Researcher: A phenylalanine sits on a target loop, just after a glycine and an arginine, amid a largely hydrophobic site. The target is a PRC-barrel domain-containing protein from Aerosakkonema funiforme: MAFLRIDEFYPNYRKKLFGGDDIKGLAVYASGTDREIGIVLDALVDWDGRFQYLVIDTSSWGFAKKVLLPINSCLVDYEERRVYADGINKQKIQYLPDYYSTEQVDEDYEEQVRLIYEMQDANYLLAEQKQTISYHH

The starting minibinder, 63 residues long, is: MSAARLRKLRRYYKEFYRFLQQGYSIEFAIEVEKAIKAFEKGKIDDKEIEKLFKILEKKFKKR

Computed backbone of the complex, before any changes:
């Protein structure tokens, strides 16, 4: 199943949506922190026109990639013009697959994104690794 | 605009974004924002917009 960019689905959507502003260009923050992680580059919809993902450009913040953010994992703050992303951190951005075009986003791509957003804290993984390696040699 | 009216306008835009999170379509979003703009312009009051949101929710299925 293919996704469409919002302006492919509805050309000139800005004439009808977002109060004359755009969802593109909103700063993205990790939820519960002051850590800015990227900027909204695009929005993806399905063929019924239902919002599914935001495309986040992370290159200006030290990551060399664009990534997907599921729409149900974020909160848009209208007043502050910010997006708060749940369950994301610097490590998860490094694991997320690169986004280049909607043609990439098949079921396996979506599953990979979902699993990474559900991933446990890296400190837990490091502690578990130390337990199995360090003191038993 | 008055402080009270501004607070309601902010509330309605918060609801707009919440609808997008719930999987409503762009066509639904267009109708919701059209209602918010009518409220902002004073063409409908807070009771009217809230009723219209309920009508739109019934008209447009979410996934």
């Amino acid at each position: 199943m293919a996704f469409l960019r919002i302006d492919e689905f509805y050309p000139n959507y800005r004439k009808k949506l977002f109060g004359g502003d755009d969802i593109k260009g909103l700063a993205v923050y990790a939820s519960g922190t002051d850590r800015e992680i990227g900027i909204v580059l695009d929005a993806l919809v399905d063929w019924d026109g239902r919002f599914q993902y935001l495309v986040i450009d992370t290159s200006s913040w030290g990551f060399a990639k664009k990534v997907l953010l599921p729409i149900n994992s974020c909160l848009v703050d209208y007043e502050e013009r910010r997006v708060y992303a749940d369950g994301i951190n610097k490590q998860k951005i490094q694991y997320l697959p690169d986004y280049y075009s909607t043609e990439q986003v098949d079921e396996d791509y979506e599953e990979q994104v979902r699993l990474i957003y559900e991933m446990q804290d890296a400190n837990y993984l490091l502690a578990e690794q130390k337990q199995t390696i360090s003191y038993h040699h | 605009m008055s402080a009270a009216r501004l607070r309601k306008l902010r509330r309605y835009y918060k609801e707009f974004y919440r609808f997008l999170q719930q999987g409503y379509s762009i066509e639904f979003a267009i109708e919701v924002e059209k209602a918010i703009k009518a409220f902002e312009k004073g063409k409908i009051d807070d009771k009217e917009i809230e009723k219209l949101f309920k009508i739109l929710e019934k008209k447009f299925k979410k996934r």

Modeller: That is target F51, which binder L20 and I26 meet from separate helices. Every structure and outcome here is computed, and none is measured in an assay.

Researcher: Predict the consequence of R10M+A29R for target engagement.

Modeller: Probably far weaker engagement, with no reliable pose. Methionine cannot keep binder R10's salt bridge to target E79, and arginine brings charge near target L17. Either could matter. The starting design remains the current lead.

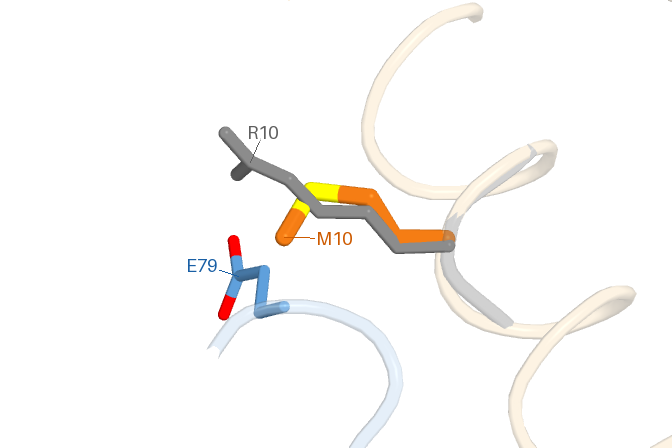
R10M near target E79, with the candidate overlaid on the earlier pose; close-ups show old side chains gray, new ones orange and target residues blue. Throughout, dashed lines are the polar contacts of just the one model drawn; a bond that most other predictions lack is treated as absent in the text.

Researcher: Tighter or looser binding after R10Q+I30H?

Modeller: Much looser, the prediction says, and the placement is uncertain. The salt bridge's charge goes again, while polar histidine may suit target Y10, K16 and L17 less than isoleucine does.

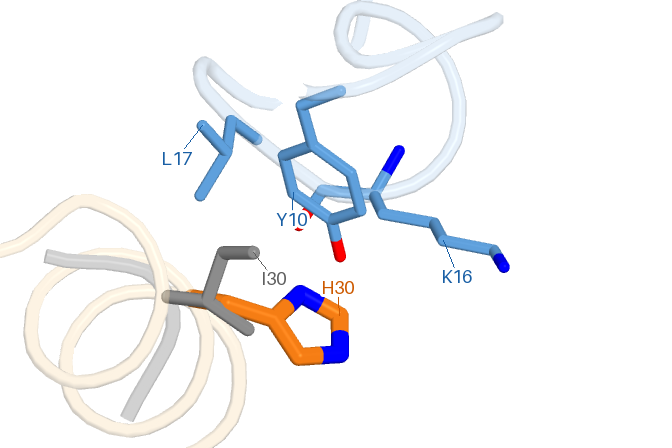
I30H beside target Y10, K16 and L17.

Researcher: Assess whether K14Q+L20M is likely to gain or lose affinity.

Modeller: Likely to gain. Binder K14 has no lasting contact, whereas glutamine hydrogen-bonds to the backbone of target V76 and Y78. Flexible methionine extends leucine's contact with target F51 to F18 and I23. Both may help, and both enter the current lead.

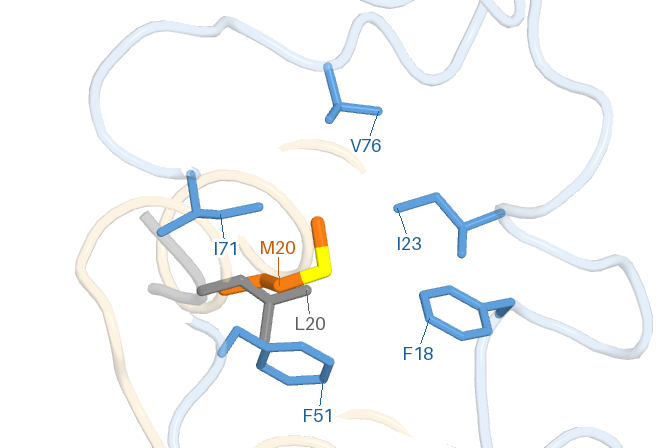
L20M among target F18, I23, F51, I71 and V76.

Researcher: What happens to affinity with Q14F+I26L?

Modeller: Predicted affinity falls sharply, and no dependable pose emerges. Phenylalanine cannot make glutamine's hydrogen bonds, and leucine branches differently where binder I26 nestles against target I6, F9, Y10 and F51.

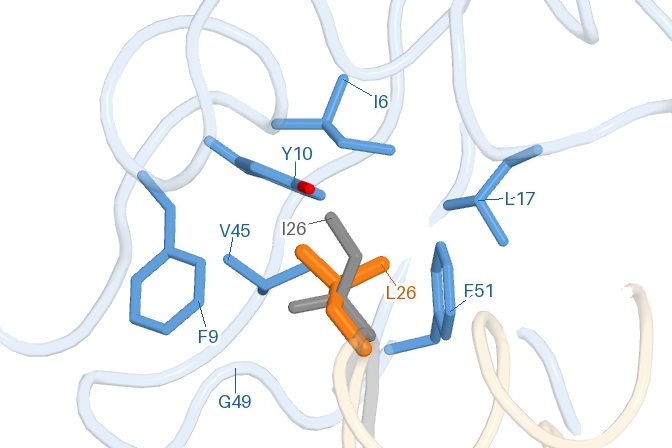
I26L among target I6, F9, Y10 and F51.

Researcher: Can you tell me whether Y17D+E33D damages the interface?

Modeller: Yes, binding likely suffers badly; the binder cannot be placed with confidence. Aspartate replaces a ring lying against target F18, V76 and Y78. Shortening binder E33 may also put the backbone of target F18 and G19 beyond hydrogen-bonding reach.

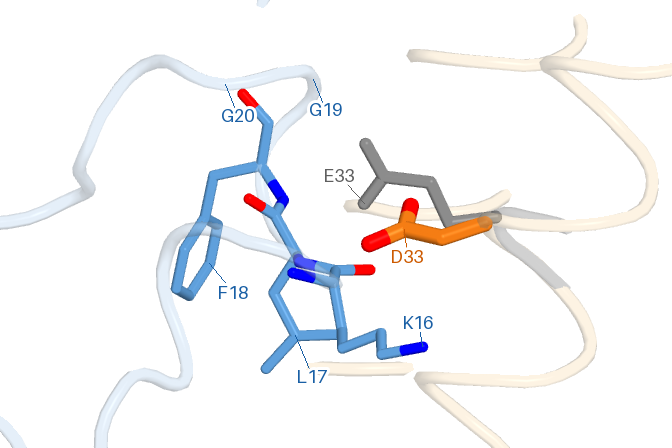
E33D near target F18 and G19, with the candidate overlaid on the earlier pose.

Researcher: How does Y17L+I26W fare against the current lead?

Modeller: Far worse in the prediction, without a trustworthy pose. Leucine offers less surface than binder Y17's ring, and tryptophan may crowd the hydrophobic patch around target F9 and F51.

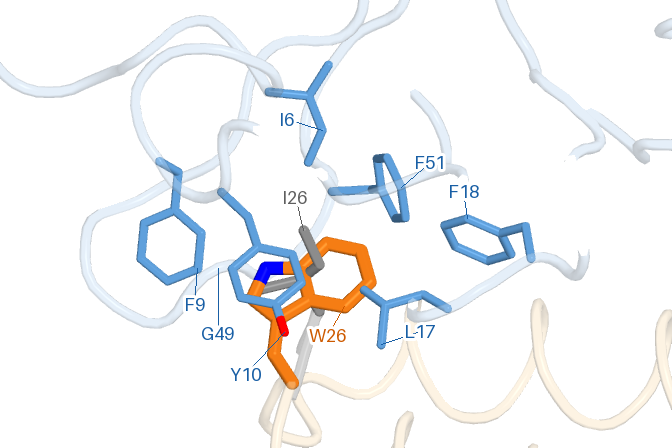
I26W among target F9, Y10, L17 and F51.

Researcher: Predict the consequence of Q14N+F16W.

Modeller: Probably much weaker engagement, with the docking unresolved. Asparagine keeps the amide but may be too short to reach the target backbone. Tryptophan adds bulk where binder F16 meets target L17 and F18.

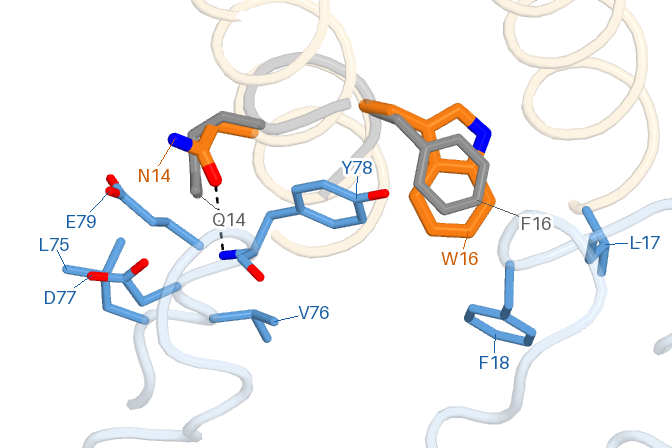
Q14N+F16W near target L17, F18, V76 and Y78.

Researcher: Tighter or looser after Q14K+K62P?

Modeller: Looser, as modelled. Restoring lysine forfeits the hydrogen bonds to target V76 and Y78, a plausible cause. Proline only grazes target R50, as binder K62 does, but could constrain the tail.

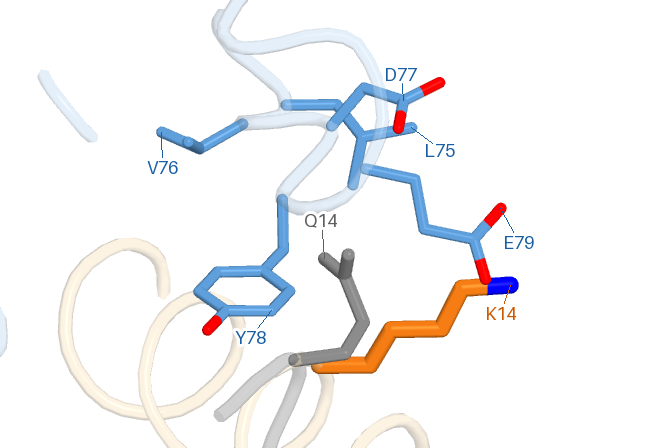
Q14K beside target V76 and Y78.

Researcher: Is F16S+R63N likely to gain or lose affinity?

Modeller: Likely to gain. Serine gives up contact with target L17 and F18, but asparagine removes a positive charge near target R50, perhaps easing repulsion. Binder Y17 also picks up target I23, and binder Q21 reaches target I71. This becomes the current lead.

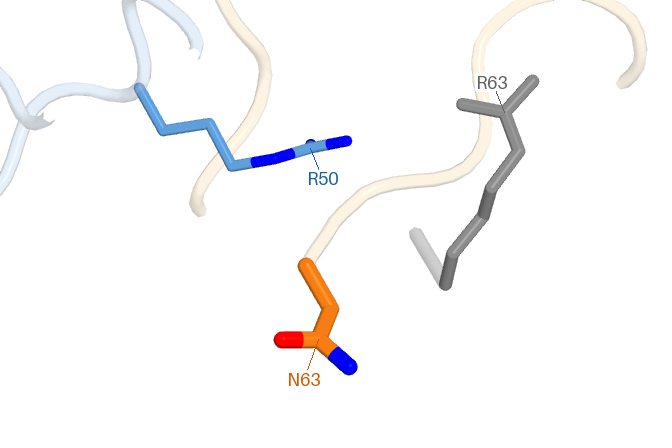
R63N beside target R50, with the old binder overlaid on the new pose.

Researcher: What happens to affinity with S25Q+I26V+E33W?

Modeller: It is expected to drop steeply, and no convincing pose appears. Glutamine enlarges a residue skimming the target's D48 to F51 loop, valine trims binder I26, and tryptophan replaces the carboxylate bonding to target F18 and G19. Their effects cannot be separated.

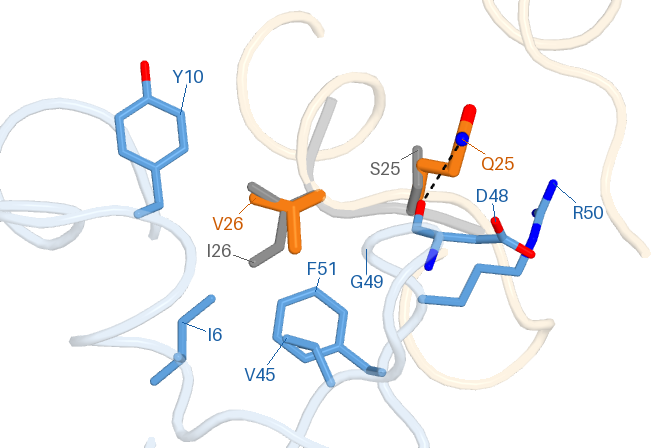
I26V and S25Q near target Y10, D48, G49, R50 and F51.

Researcher: Does Y13L+I26L damage the interface?

Modeller: Yes, binding likely suffers greatly. Binder L13 keeps target Y78 but loses G19. Binder L26 retains its backbone hydrogen bond with target G49 but loses Y10 and L17, suggesting a poorer fit.

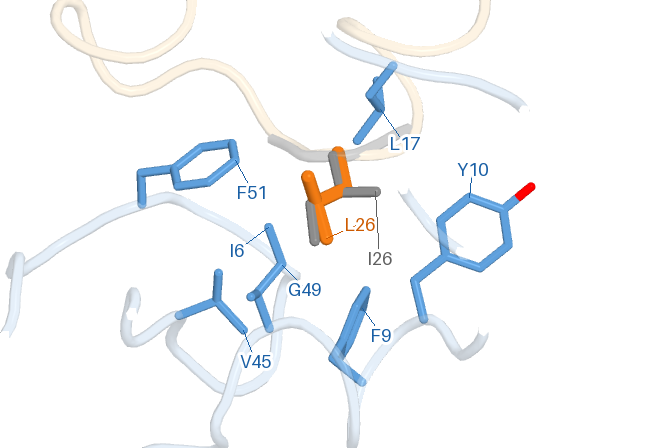
I26L among target Y10, L17, G49 and F51.

Researcher: Briefly, how does A3E+K62P fare?

Modeller: It is predicted to fare worse. Binder position 3 stays out of steady contact, and position 62 still just brushes target R50. Contacts with target I23 and I71 vanish elsewhere, for no evident local reason.

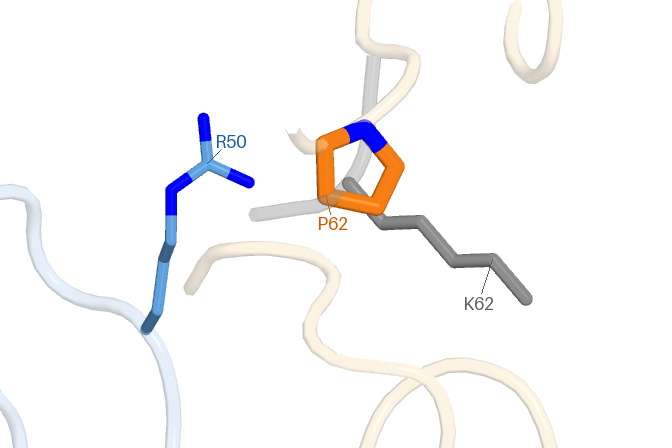
K62P beside target R50.

Researcher: Predict the consequence of I26V+E33F.

Modeller: Probably far weaker engagement. Valine loses target I6 and L17. Phenylalanine rests against target L17, F18 and G19 but drops glutamate's hydrogen bonds to that loop's backbone, which nonpolar contact may not repay.

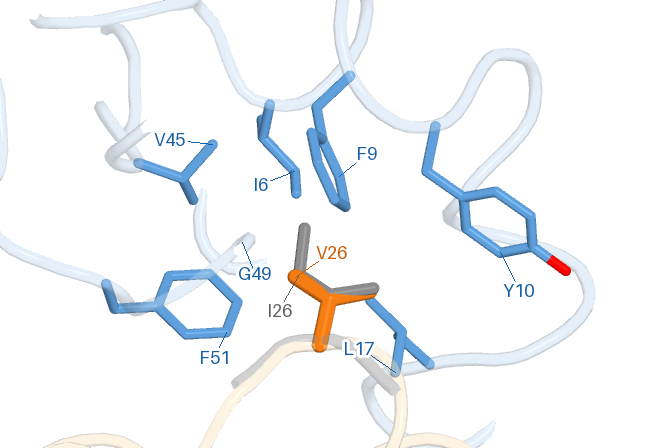
I26V among target I6, F9, Y10, L17 and F51.

Researcher: Tighter or looser after R10K+Y13L?

Modeller: Looser, by prediction. Lysine forms a salt bridge with target E79, which the current lead's R10 merely touches, but leucine again loses target G19. I suspect the missing ring outweighs the charge pairing.

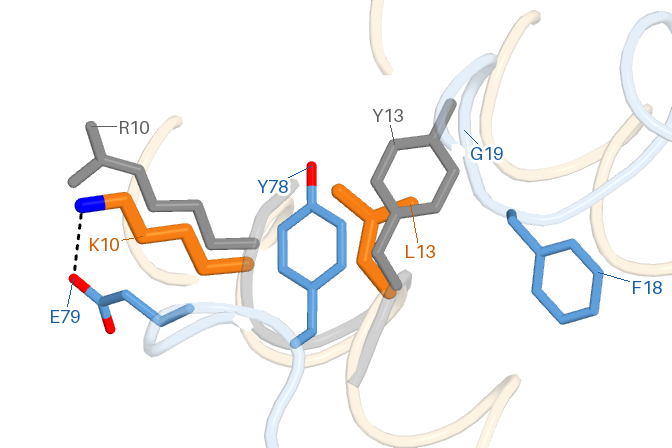
Y13L and R10K near target F18, G19, Y78 and E79.

Researcher: Assess whether I26V+E27P+A29L gains or loses affinity.

Modeller: Likely a large gain. Valine gives up target I6 and L17 but keeps F9, Y10, F51 and the G49 backbone bond. Leucine reaches target F51, which alanine does not, perhaps complementing the smaller valine. Proline hardly contacts target D48, though it may steady the start of the binder's second helix. All three enter the current lead, with the credit unresolved.

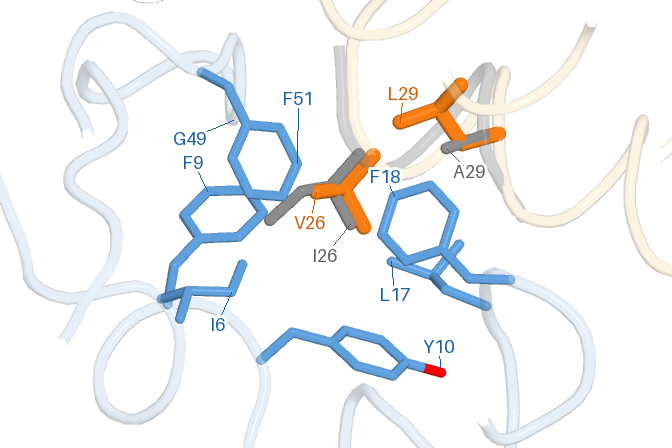
I26V and A29L among target F9, Y10, L17 and F51.

Researcher: What happens to affinity with Q21A+I49T?

Modeller: Computed affinity falls a long way, leaving no credible pose. Alanine cannot make binder Q21's hydrogen bonds to the backbone of target I71, C74 and V76. Binder I49 has no steady target contact, though threonine might disturb the fold.

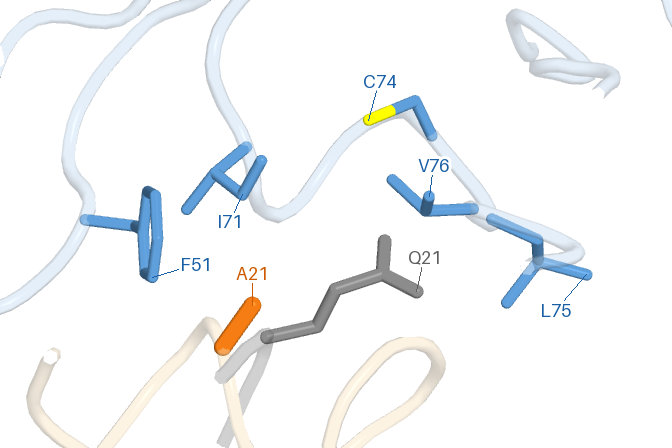
Q21A near target I71, C74 and V76.

Researcher: Would you say Q21F+V26L damages the interface?

Modeller: Yes, binding likely suffers severely. Phenylalanine lies against target L54, I71, C74 and V76, but glutamine's hydrogen bonds are gone. Leucine regains target I6 and L17, so more contact need not mean better predicted binding.

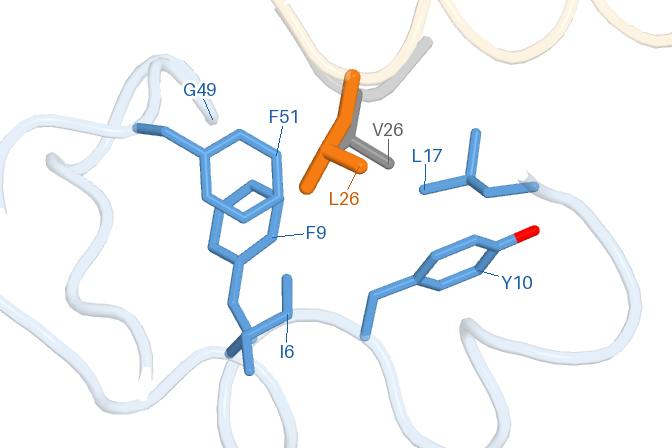
V26L among target I6, F9, Y10, L17 and F51.

Researcher: Which design comes out best overall?

Modeller: The one carrying K14Q+F16S+L20M+I26V+E27P+A29L+R63N. Its modelled interface is confident, and it is predicted to bind far better than the start: MSAARLRKLRRYYQESYRFMQQGYSVPFLIEVEKAIKAFEKGKIDDKEIEKLFKILEKKFKKN

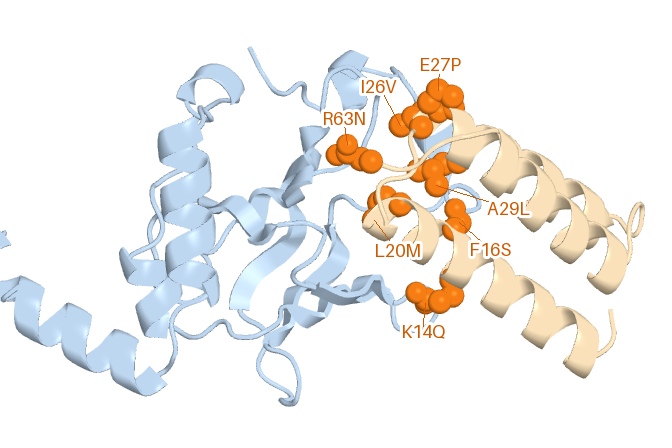
The final complex, with the target pale blue, the binder pale orange and side chains that differ from the start as orange spheres.

Researcher: What does this target want from a binder?

Modeller: The predictions favor a fitted hydrophobic centre bordered by hydrogen bonds to the target's backbone. Binder M20, V26 and L29 gather around target F51, I30 meets target Y10, and aromatic Y13 and Y17 cover target F18 and Y78. Position 26 seems to prefer a compact, beta-branched side chain, with valine succeeding only alongside P27 and L29.

At the border, they favor glutamines at binder 14 and 21 for the backbone around target V76, glutamate at 33 for target F18 and G19, and arginine at 10 beside target E79. A neutral final residue appears to suit target R50.

Avoid shortening those glutamines or that glutamate, swapping them for rings, or putting leucine or tryptophan at 26. Leucine at 13 or 17 and proline at 62 also appear only in predicted losses. Because every candidate combines changes, these preferences remain inferences.